# Side-chain swaps in a minibinder against PNG1

The target was the N-glycanase PNG1 from the Fusarium fujikuroi species complex.

Target sequence: MPFSRILSFQDDKWNNPEDSIGTFIGFLRGGRYRCWEAVGPARLAFSELSPDIKNCLETSNIPPADIVSWSIYMVGHTEENAAPEILICSTDSKTRKKLRKLIRDSKIMDKYPGIGLGDVSALPDRPVIRELP

Starting binder sequence: MSYYGIEPQEFDSLDEVLEFLEKRRKYVEENFKSPSLKKIAKYLLEELKILRKQALKLKKKAKKLGKKNQRYRVYPSSLFEEYFKKLR

Predicted structure:
Amino acid sequence: MPFSRILSFQDDKWNNPEDSIGTFIGFLRGGRYRCWEAVGPARLAFSELSPDIKNCLETSNIPPADIVSWSIYMVGHTEENAAPEILICSTDSKTRKKLRKLIRDSKIMDKYPGIGLGDVSALPDRPVIRELP
Amino acid sequence: MSYYGIEPQEFDSLDEVLEFLEKRRKYVEENFKSPSLKKIAKYLLEELKILRKQALKLKKKAKKLGKKNQRYRVYPSSLFEEYFKKLR
Repeated sequence: MPFSRILSFQDDKWNNPEDSIGTFIGFLRGGRYRCWEAVGPARLAFSELSPDIKNCLETSNIPPADIVSWSIYMVGHTEENAAPEILICSTDSKTRKKLRKLIRDSKIMDKYPGIGLGDVSALPDRPVIRELP
Repeated sequence: MSYYGIEPQEFDSLDEVLEFLEKRRKYVEENFKSPSLKKIAKYLLEELKILRKQALKLKKKAKKLGKKNQRYRVYPSSLFEEYFKKLR
């Protein structure tokens, strides 16, 4: 298997992104990134991480300015280089950035180093029903 | 106040999805009547309406295509998680 096809200098790479890519949802960050439903291994990892994230945020004593939510997505320029990313959602930018730092400092994400942590003002999908393959 | 993780739910049929949505709709209408909950109730009912419309459209598609044993995954909004835990 050719090693050099799209080599990057990343220490923490998510393996086999194709196993976690679901339905295309749309674009993030002004259209620079594509976003897919996270399924399979990435979805399972989120089911382990999400309760820890919830507990971390609830014990932090940081009063949120608005409702805060989060979910996992596959994010990248192409399906081949997509990686799972947990997106913290709040309309207040200062809140989003504080919570990202709190979660990062807690080392919760170290269990799955290939999963990124980002923030958005709105989650890329609305409540939705997907057909399973 | 409200920190939510979103976990999708899987169903073996759209009839199960529709039943799930109707149960949540009734719960909101019966339990979110106070003025302090009016804005949240409106938001939740609108989200449930969107999901029901999708489920009905998918049901029509499945009947037209003759599909059997199709499974479905529902991604509820983050605001449902706290209020609907007991209905899972």

All structures and binding changes described here were predicted by a computational model, and none was observed experimentally.

1. The starting binder served as the template, meaning the best design so far. It had no reliable placement on the target, so its contacts were unknown. The first candidate carried M1→K at the N-terminus and Y3→W in the first strand. Predicted affinity was essentially unchanged, the placement remained uncertain, and neither swap was kept.

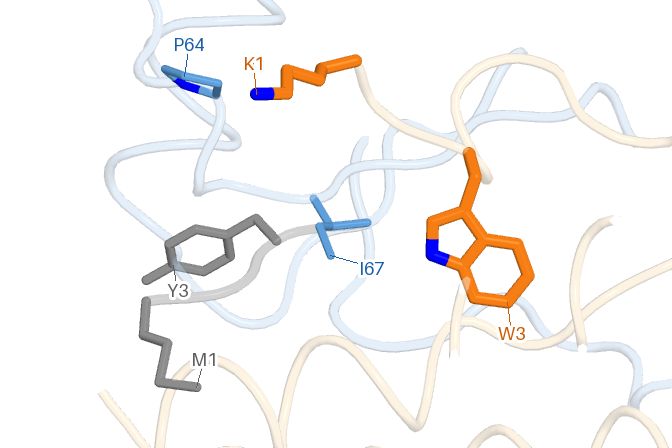
M1→K and Y3→W near target P64 and I67, with the old binder overlaid on the new pose, old side chains gray, new ones orange and target residues blue. In every panel, a dashed line is a polar contact in that particular model; the description keeps to bonds found in a majority of the models.

2. E47→D in the second helix and E82→D in the third shortened two acidic side chains with no assignable partners. The calculation had no real preference. The binding mode was still unresolved, and the template stayed.

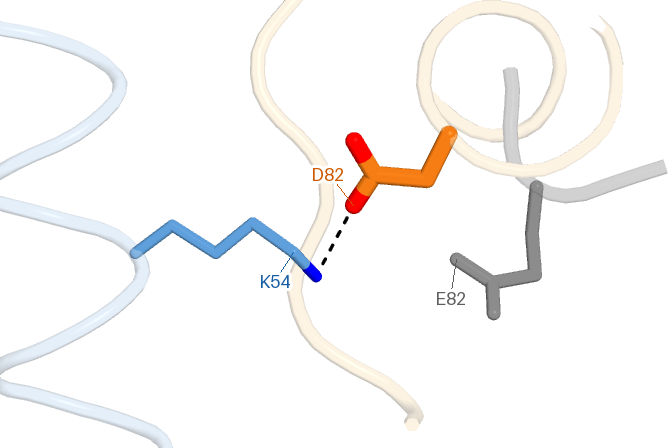
E82→D near target K54.

3. G5→A added a methyl group to the first strand, and Y75→L removed an aromatic ring from the second. Neither position had known contacts. The candidate was level with the template by the score, again lacked a dependable pose, and was set aside.

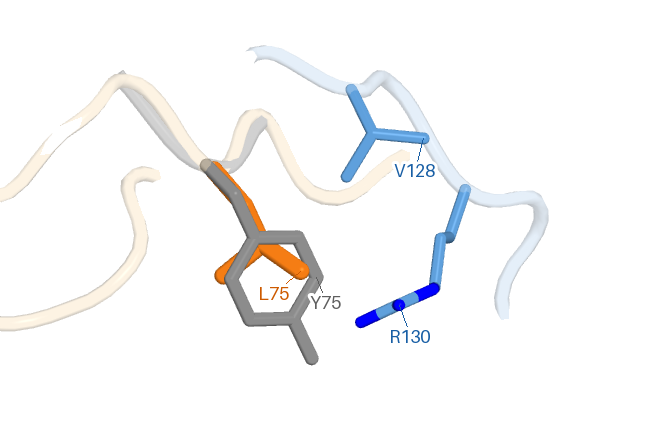
Y75→L near target V128 and R130, with the old binder overlaid on the new pose.

4. L58→V in the second helix, Q70→L in a loop and R73→I in the second strand were made together, still without known partners. Predicted binding was weaker, and the swaps were dropped. Neither design had a trustworthy pose from which to explain the decline.

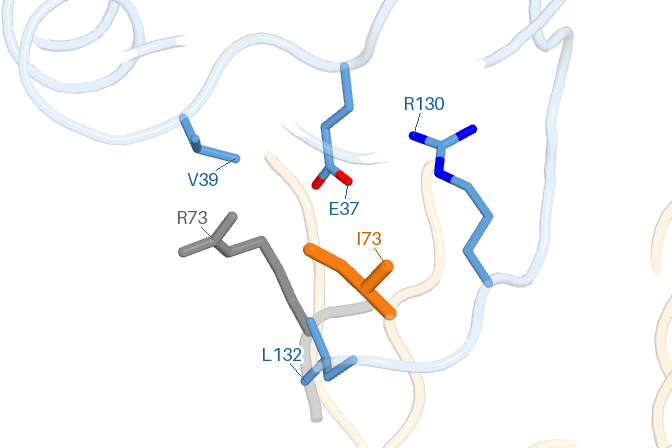
R73→I near target E37, V39, R130 and L132.

5. S2→L preceded the first strand, and P76→M lay in the second; the contacts of both old residues were undetermined. Predicted affinity increased, and this candidate became the template. A defined pose emerged, in which L2 lay against target I67 and formed a backbone hydrogen bond with target V68. M76 had no lasting contact. Leucine may have supplied a hydrophobic anchor, although removing proline could also have regularized the second strand.

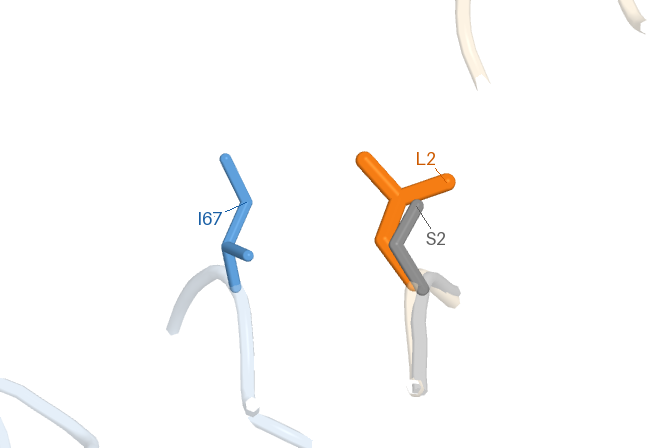
S2→L beside target I67.

6. Y4→W and I6→L altered the first strand. Y4 had rested on target I67 and paired with the backbone of target V68 and W70. I6 had touched target S69 and L123 and hydrogen-bonded to W70 and S71. Predicted binding was about the same, so the template was retained. W4 only grazed target W70, while L6 kept its backbone bond and packed against target K54 and W70. Binder Y43 and L44 now covered target I67, perhaps offsetting the losses.

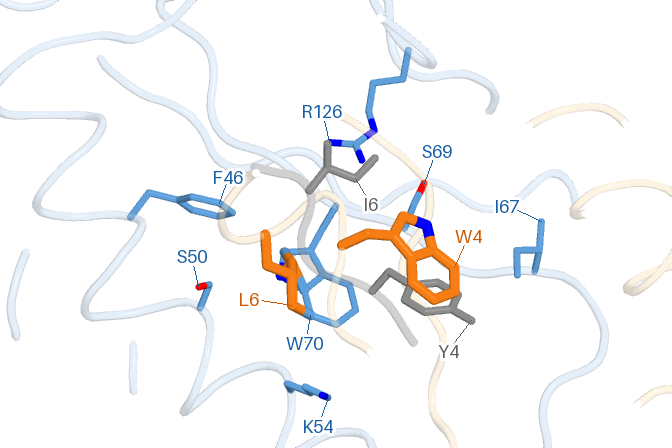
Y4→W and I6→L among target F46, K54, I67, S69, W70 and R126.

7. I40→S and Y43→F replaced two residues of the second helix that had no persistent target contact. The candidate was superior by the score and was carried forward. S40 hydrogen-bonded to target D66, and binder F32 gained contact with target I67, while F43 remained unengaged. A small hydroxyl group plausibly suited the acidic loop better than isoleucine, but the two swaps were not tested separately.

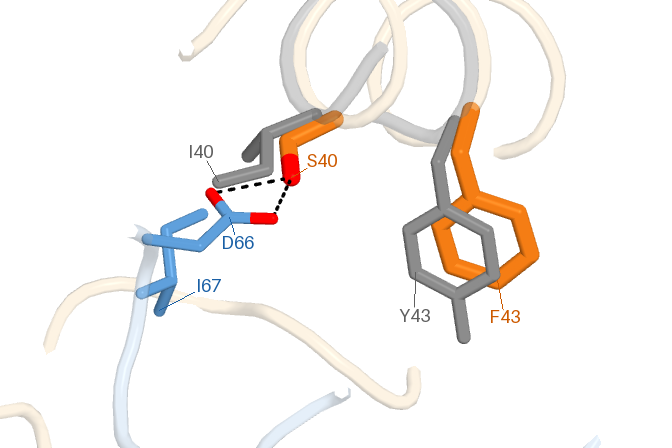
I40→S and Y43→F near target D66 and I67, with the old binder overlaid on the new pose.

8. P8→Q in the first strand was combined with the loop swaps N69→G and S78→N. Of the old residues, only P8 had a steady contact, with target R43. Predicted affinity increased greatly, and all three swaps entered the template. Q8 still touched target R43, and G69 and N78 stayed clear of the target, but the pose shifted. Binder I6 moved its packing from target S69 to S71, F43 reached target I67, and K39 hydrogen-bonded to the backbone of target A65. The gain may have been indirect, since removing proline and adding glycine both change the shapes a backbone can adopt.

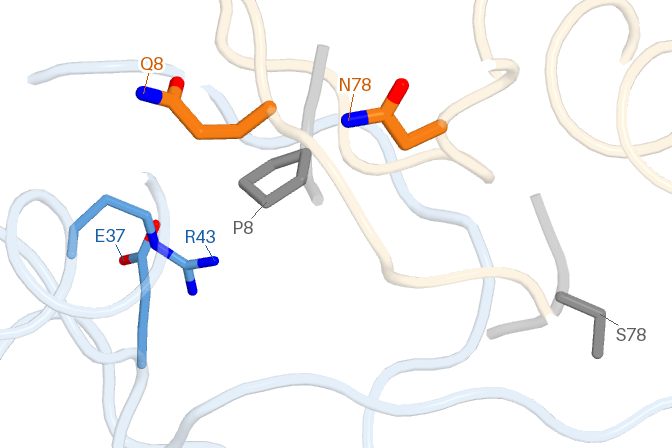
P8→Q and S78→N near target E37 and R43.

9. Y3→M and Y72→V removed a tyrosine from each strand. Y3 had nestled among target L57, E58, P64, V68 and W70, with hydrogen bonds to target K54 and I62. Y72 had lain against target I129 and E131. The candidate was strongly disfavored by the calculation and discarded. M3 held no stable contact, whereas V72 still touched target I129 and also R130. The vacated pocket was the likelier cause, as methionine offers neither a broad ring nor a hydroxyl group.

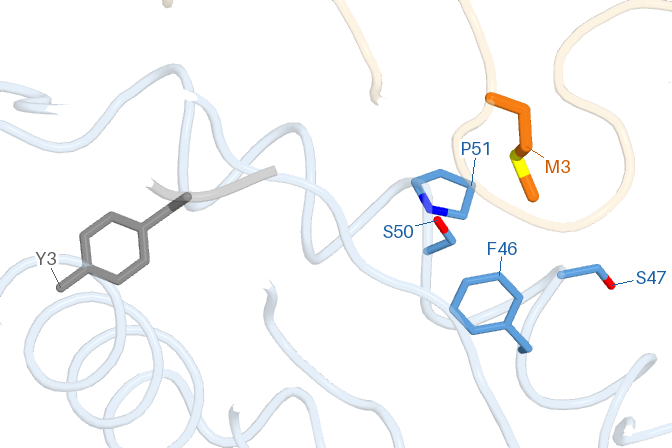
Y3→M near target F46, S47, S50 and P51, with the old binder overlaid on the new pose.

10. E47→R and L51→P were made in the second helix, where E47 had touched target P127 and L51 had covered target P127 and V128. Predicted binding was far weaker, and the template stood. R47 disengaged, P51 met target V128 and I129, and the pose shifted, breaking the backbone bond between binder L2 and target V68. Proline probably distorted the helix, and arginine may have been repelled by target R126.

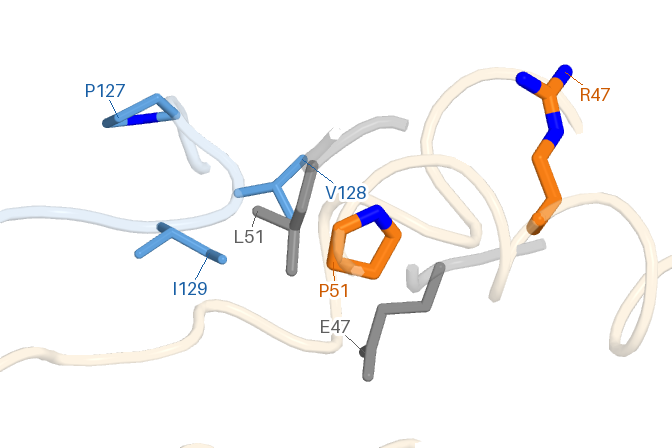
E47→R and L51→P facing target P127, V128 and I129.

11. Q8→D and Y72→L changed one residue in each strand. Q8 had contacted target R43, and Y72 target I129 and E131. The candidate was markedly inferior by the score and was not kept. L72 preserved both contacts, but D8 merely brushed target R43 and S47. The binder shifted, and its Y3 lost contact with target L57 and a hydrogen bond to target K54. Either the shorter reach of aspartate or the missing ring may have unsettled the pose.

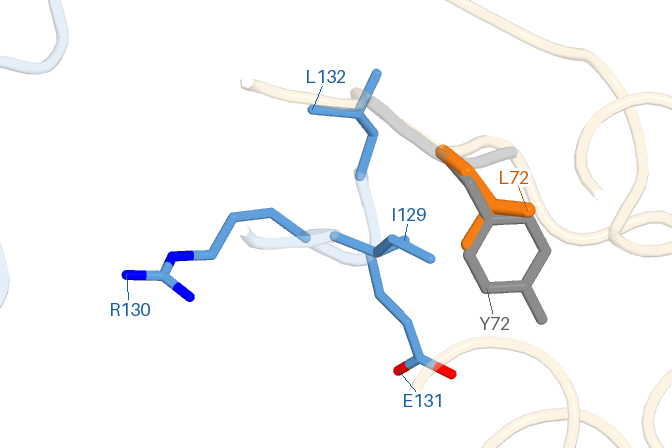
Y72→L near target I129, R130, E131 and L132, with the old binder overlaid on the new pose.

12. Q9→K in the first strand accompanied I50→E in the second helix. Q9 had no regular partner, and I50 had scarcely reached target P127. The calculation favored this candidate, which became the template. E50 packed against target P127 and binder K39 gained contact with target D66, while K9 stayed off the interface. Glutamate may have suited this rim position because its methylene groups can rest on proline while its charge stays in water, though a contribution from K9 was not excluded.

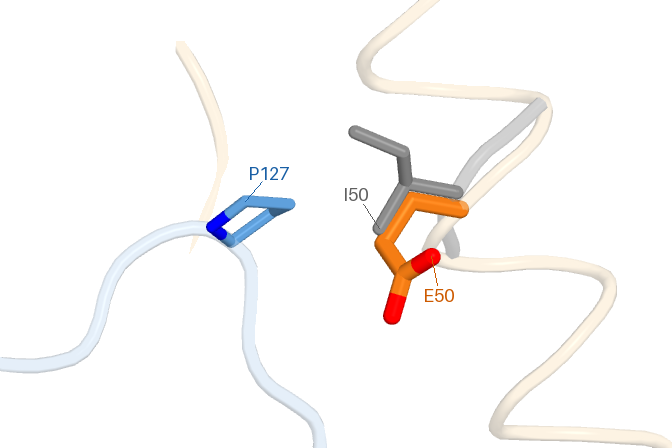
I50→E beside target P127.

13. Y3→L and Y72→K replaced the tyrosine filling the target pocket around L57, V68, W70 and L99 and the one lying on target I129 and E131. Predicted affinity decreased sharply, and both swaps were rejected. L3 made only glancing contact with target V68 and W70, K72 retained only target E131, and the pose shifted. Leucine apparently could not fill the pocket, and placing a positive charge near the target glutamate did not compensate.

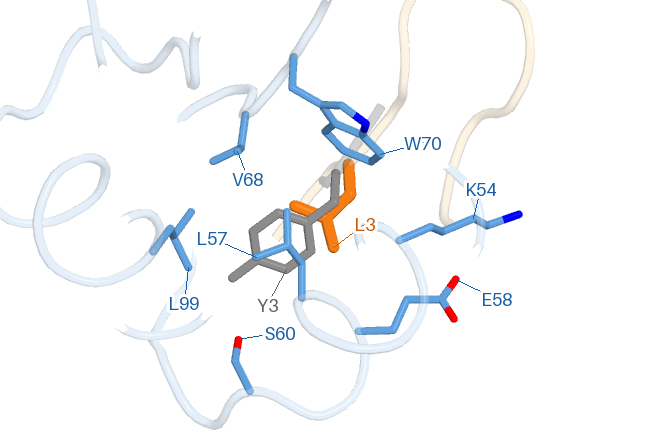
Y3→L among target K54, L57, E58, V68, W70 and L99.

14. I6→V shortened a strand residue that had packed against target S71, L123 and R126. E47→Q neutralized a helix residue that had touched target P127 and formed a salt bridge with target R126. Predicted binding was much weaker, leaving the template in place. V6 kept its backbone bond to target W70 but no longer reached R126, and Q47 kept only target P127. Both conservative swaps thus released the same arginine, a plausible cause, although binder Y3 also lost contacts.

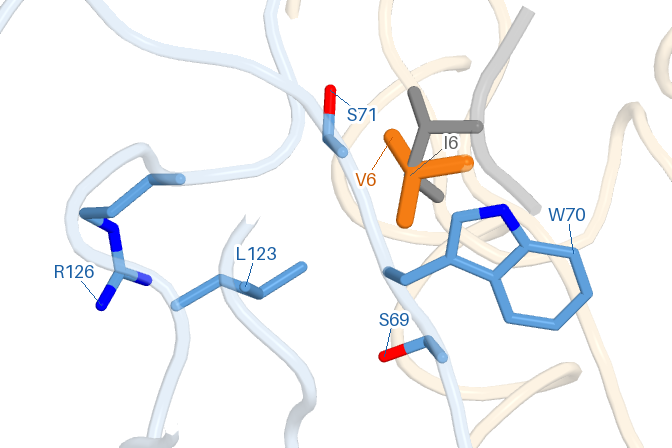
I6→V near target S69, W70, S71, L123 and R126.

15. This candidate combined L2→D and Q70→R in loops with Y83→F in the third helix. L2 had covered target P64 and I67, Q70 had engaged target E131 and L132, and Y83 had touched target K54 and E58. Predicted affinity hardly moved, and the template was kept. D2 retained only the backbone bond to target V68, and F83 only target K54. R70 formed a salt bridge with target E131, but binder K61 lost its own, so the new ion pair probably just replaced an existing one.

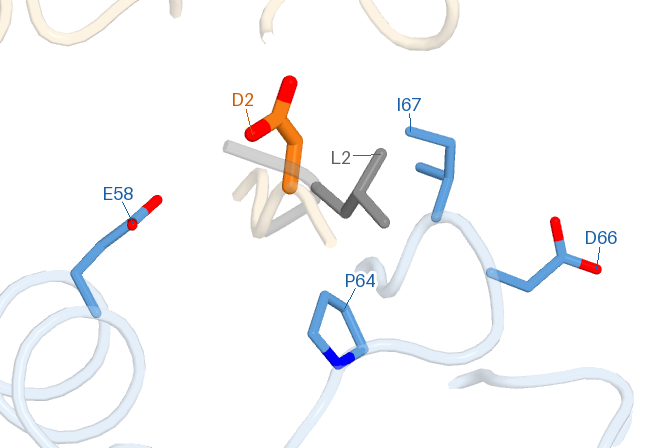
L2→D near target E58, P64, D66 and I67.

16. F80→R and Y83→N removed two aromatic rings near the binder's C-terminus. Both had lain on a target helix, F80 against P51 and K54, and Y83 against K54 and E58. The candidate was inferior by the score and was dropped. R80 only skimmed target K54, and N83 lost contact. Rings likely suited the nonpolar stem of that lysine better than polar side chains, particularly one of like charge.

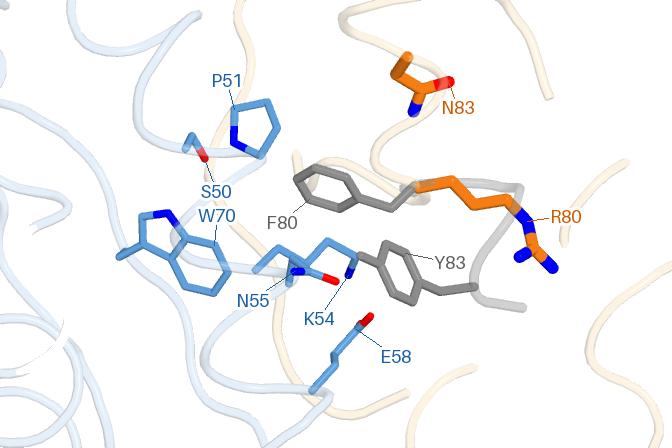
F80→R and Y83→N near target P51, K54, N55 and E58.

17. L51→G in the second helix was paired with K67→N in a loop. L51 had spanned target P127, V128 and I129, and K67 had formed a salt bridge with target E131. Predicted binding was weaker, and the swaps were not adopted. G51 and N67 were left with marginal contacts. The loss of hydrophobic cover and of an ion pair probably both mattered, and glycine may also have loosened the helix.

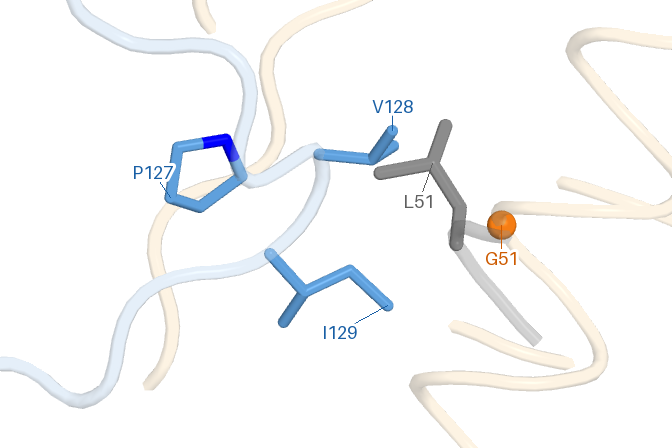
L51→G facing target P127, V128 and I129.

Candidate 12 was the best design overall, with a confidently modelled interface and far stronger predicted binding than the starting binder. It carried S2→L, P8→Q, Q9→K, I40→S, Y43→F, I50→E, N69→G, P76→M and S78→N.

Final binder sequence: MLYYGIEQKEFDSLDEVLEFLEKRRKYVEENFKSPSLKKSAKFLLEELKELRKQALKLKKKAKKLGKKGQRYRVYMSNLFEEYFKKLR

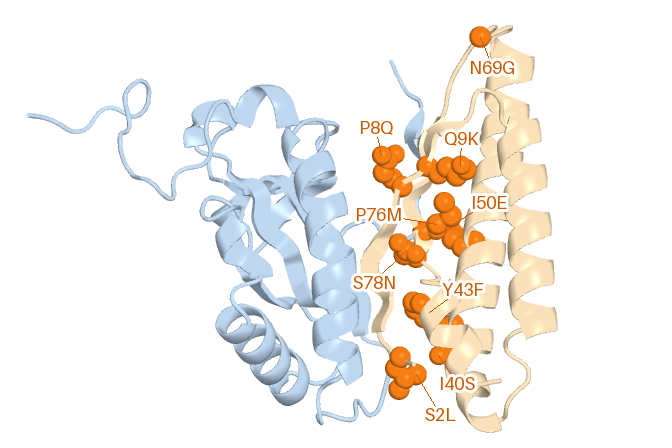
The final complex, with the target pale blue, the binder pale orange and side chains that differ from the start as orange spheres.

The predictions favored a binder that paired its backbone with two target strands: binder residues 2, 4 and 6 with target V68 and W70, and residues 73 and 75 with target R130 and V128. Among side chains, they favored tyrosine at position 3, filling the pocket lined by target L57, V68, W70 and L99. Leucine at 51 and tyrosine at 72 covered target I129, and aromatic rings at 80 and 83 lay against target K54. Around these sat complementary charges, with binder E47 meeting target R126, K61 and K67 meeting target E131, and R73 meeting target E37. Isoleucine at 6 also reached target R126, and glutamate was accommodated at the rim at position 50.

The calculation disfavored candidates that lost the rings at 3 and 72, placed proline or glycine at 51, removed the negative charge at 47, or made 80 and 83 polar. Another positive charge near target E131 brought no net predicted benefit. Because every candidate combined several swaps, these preferences for individual positions remained inferences.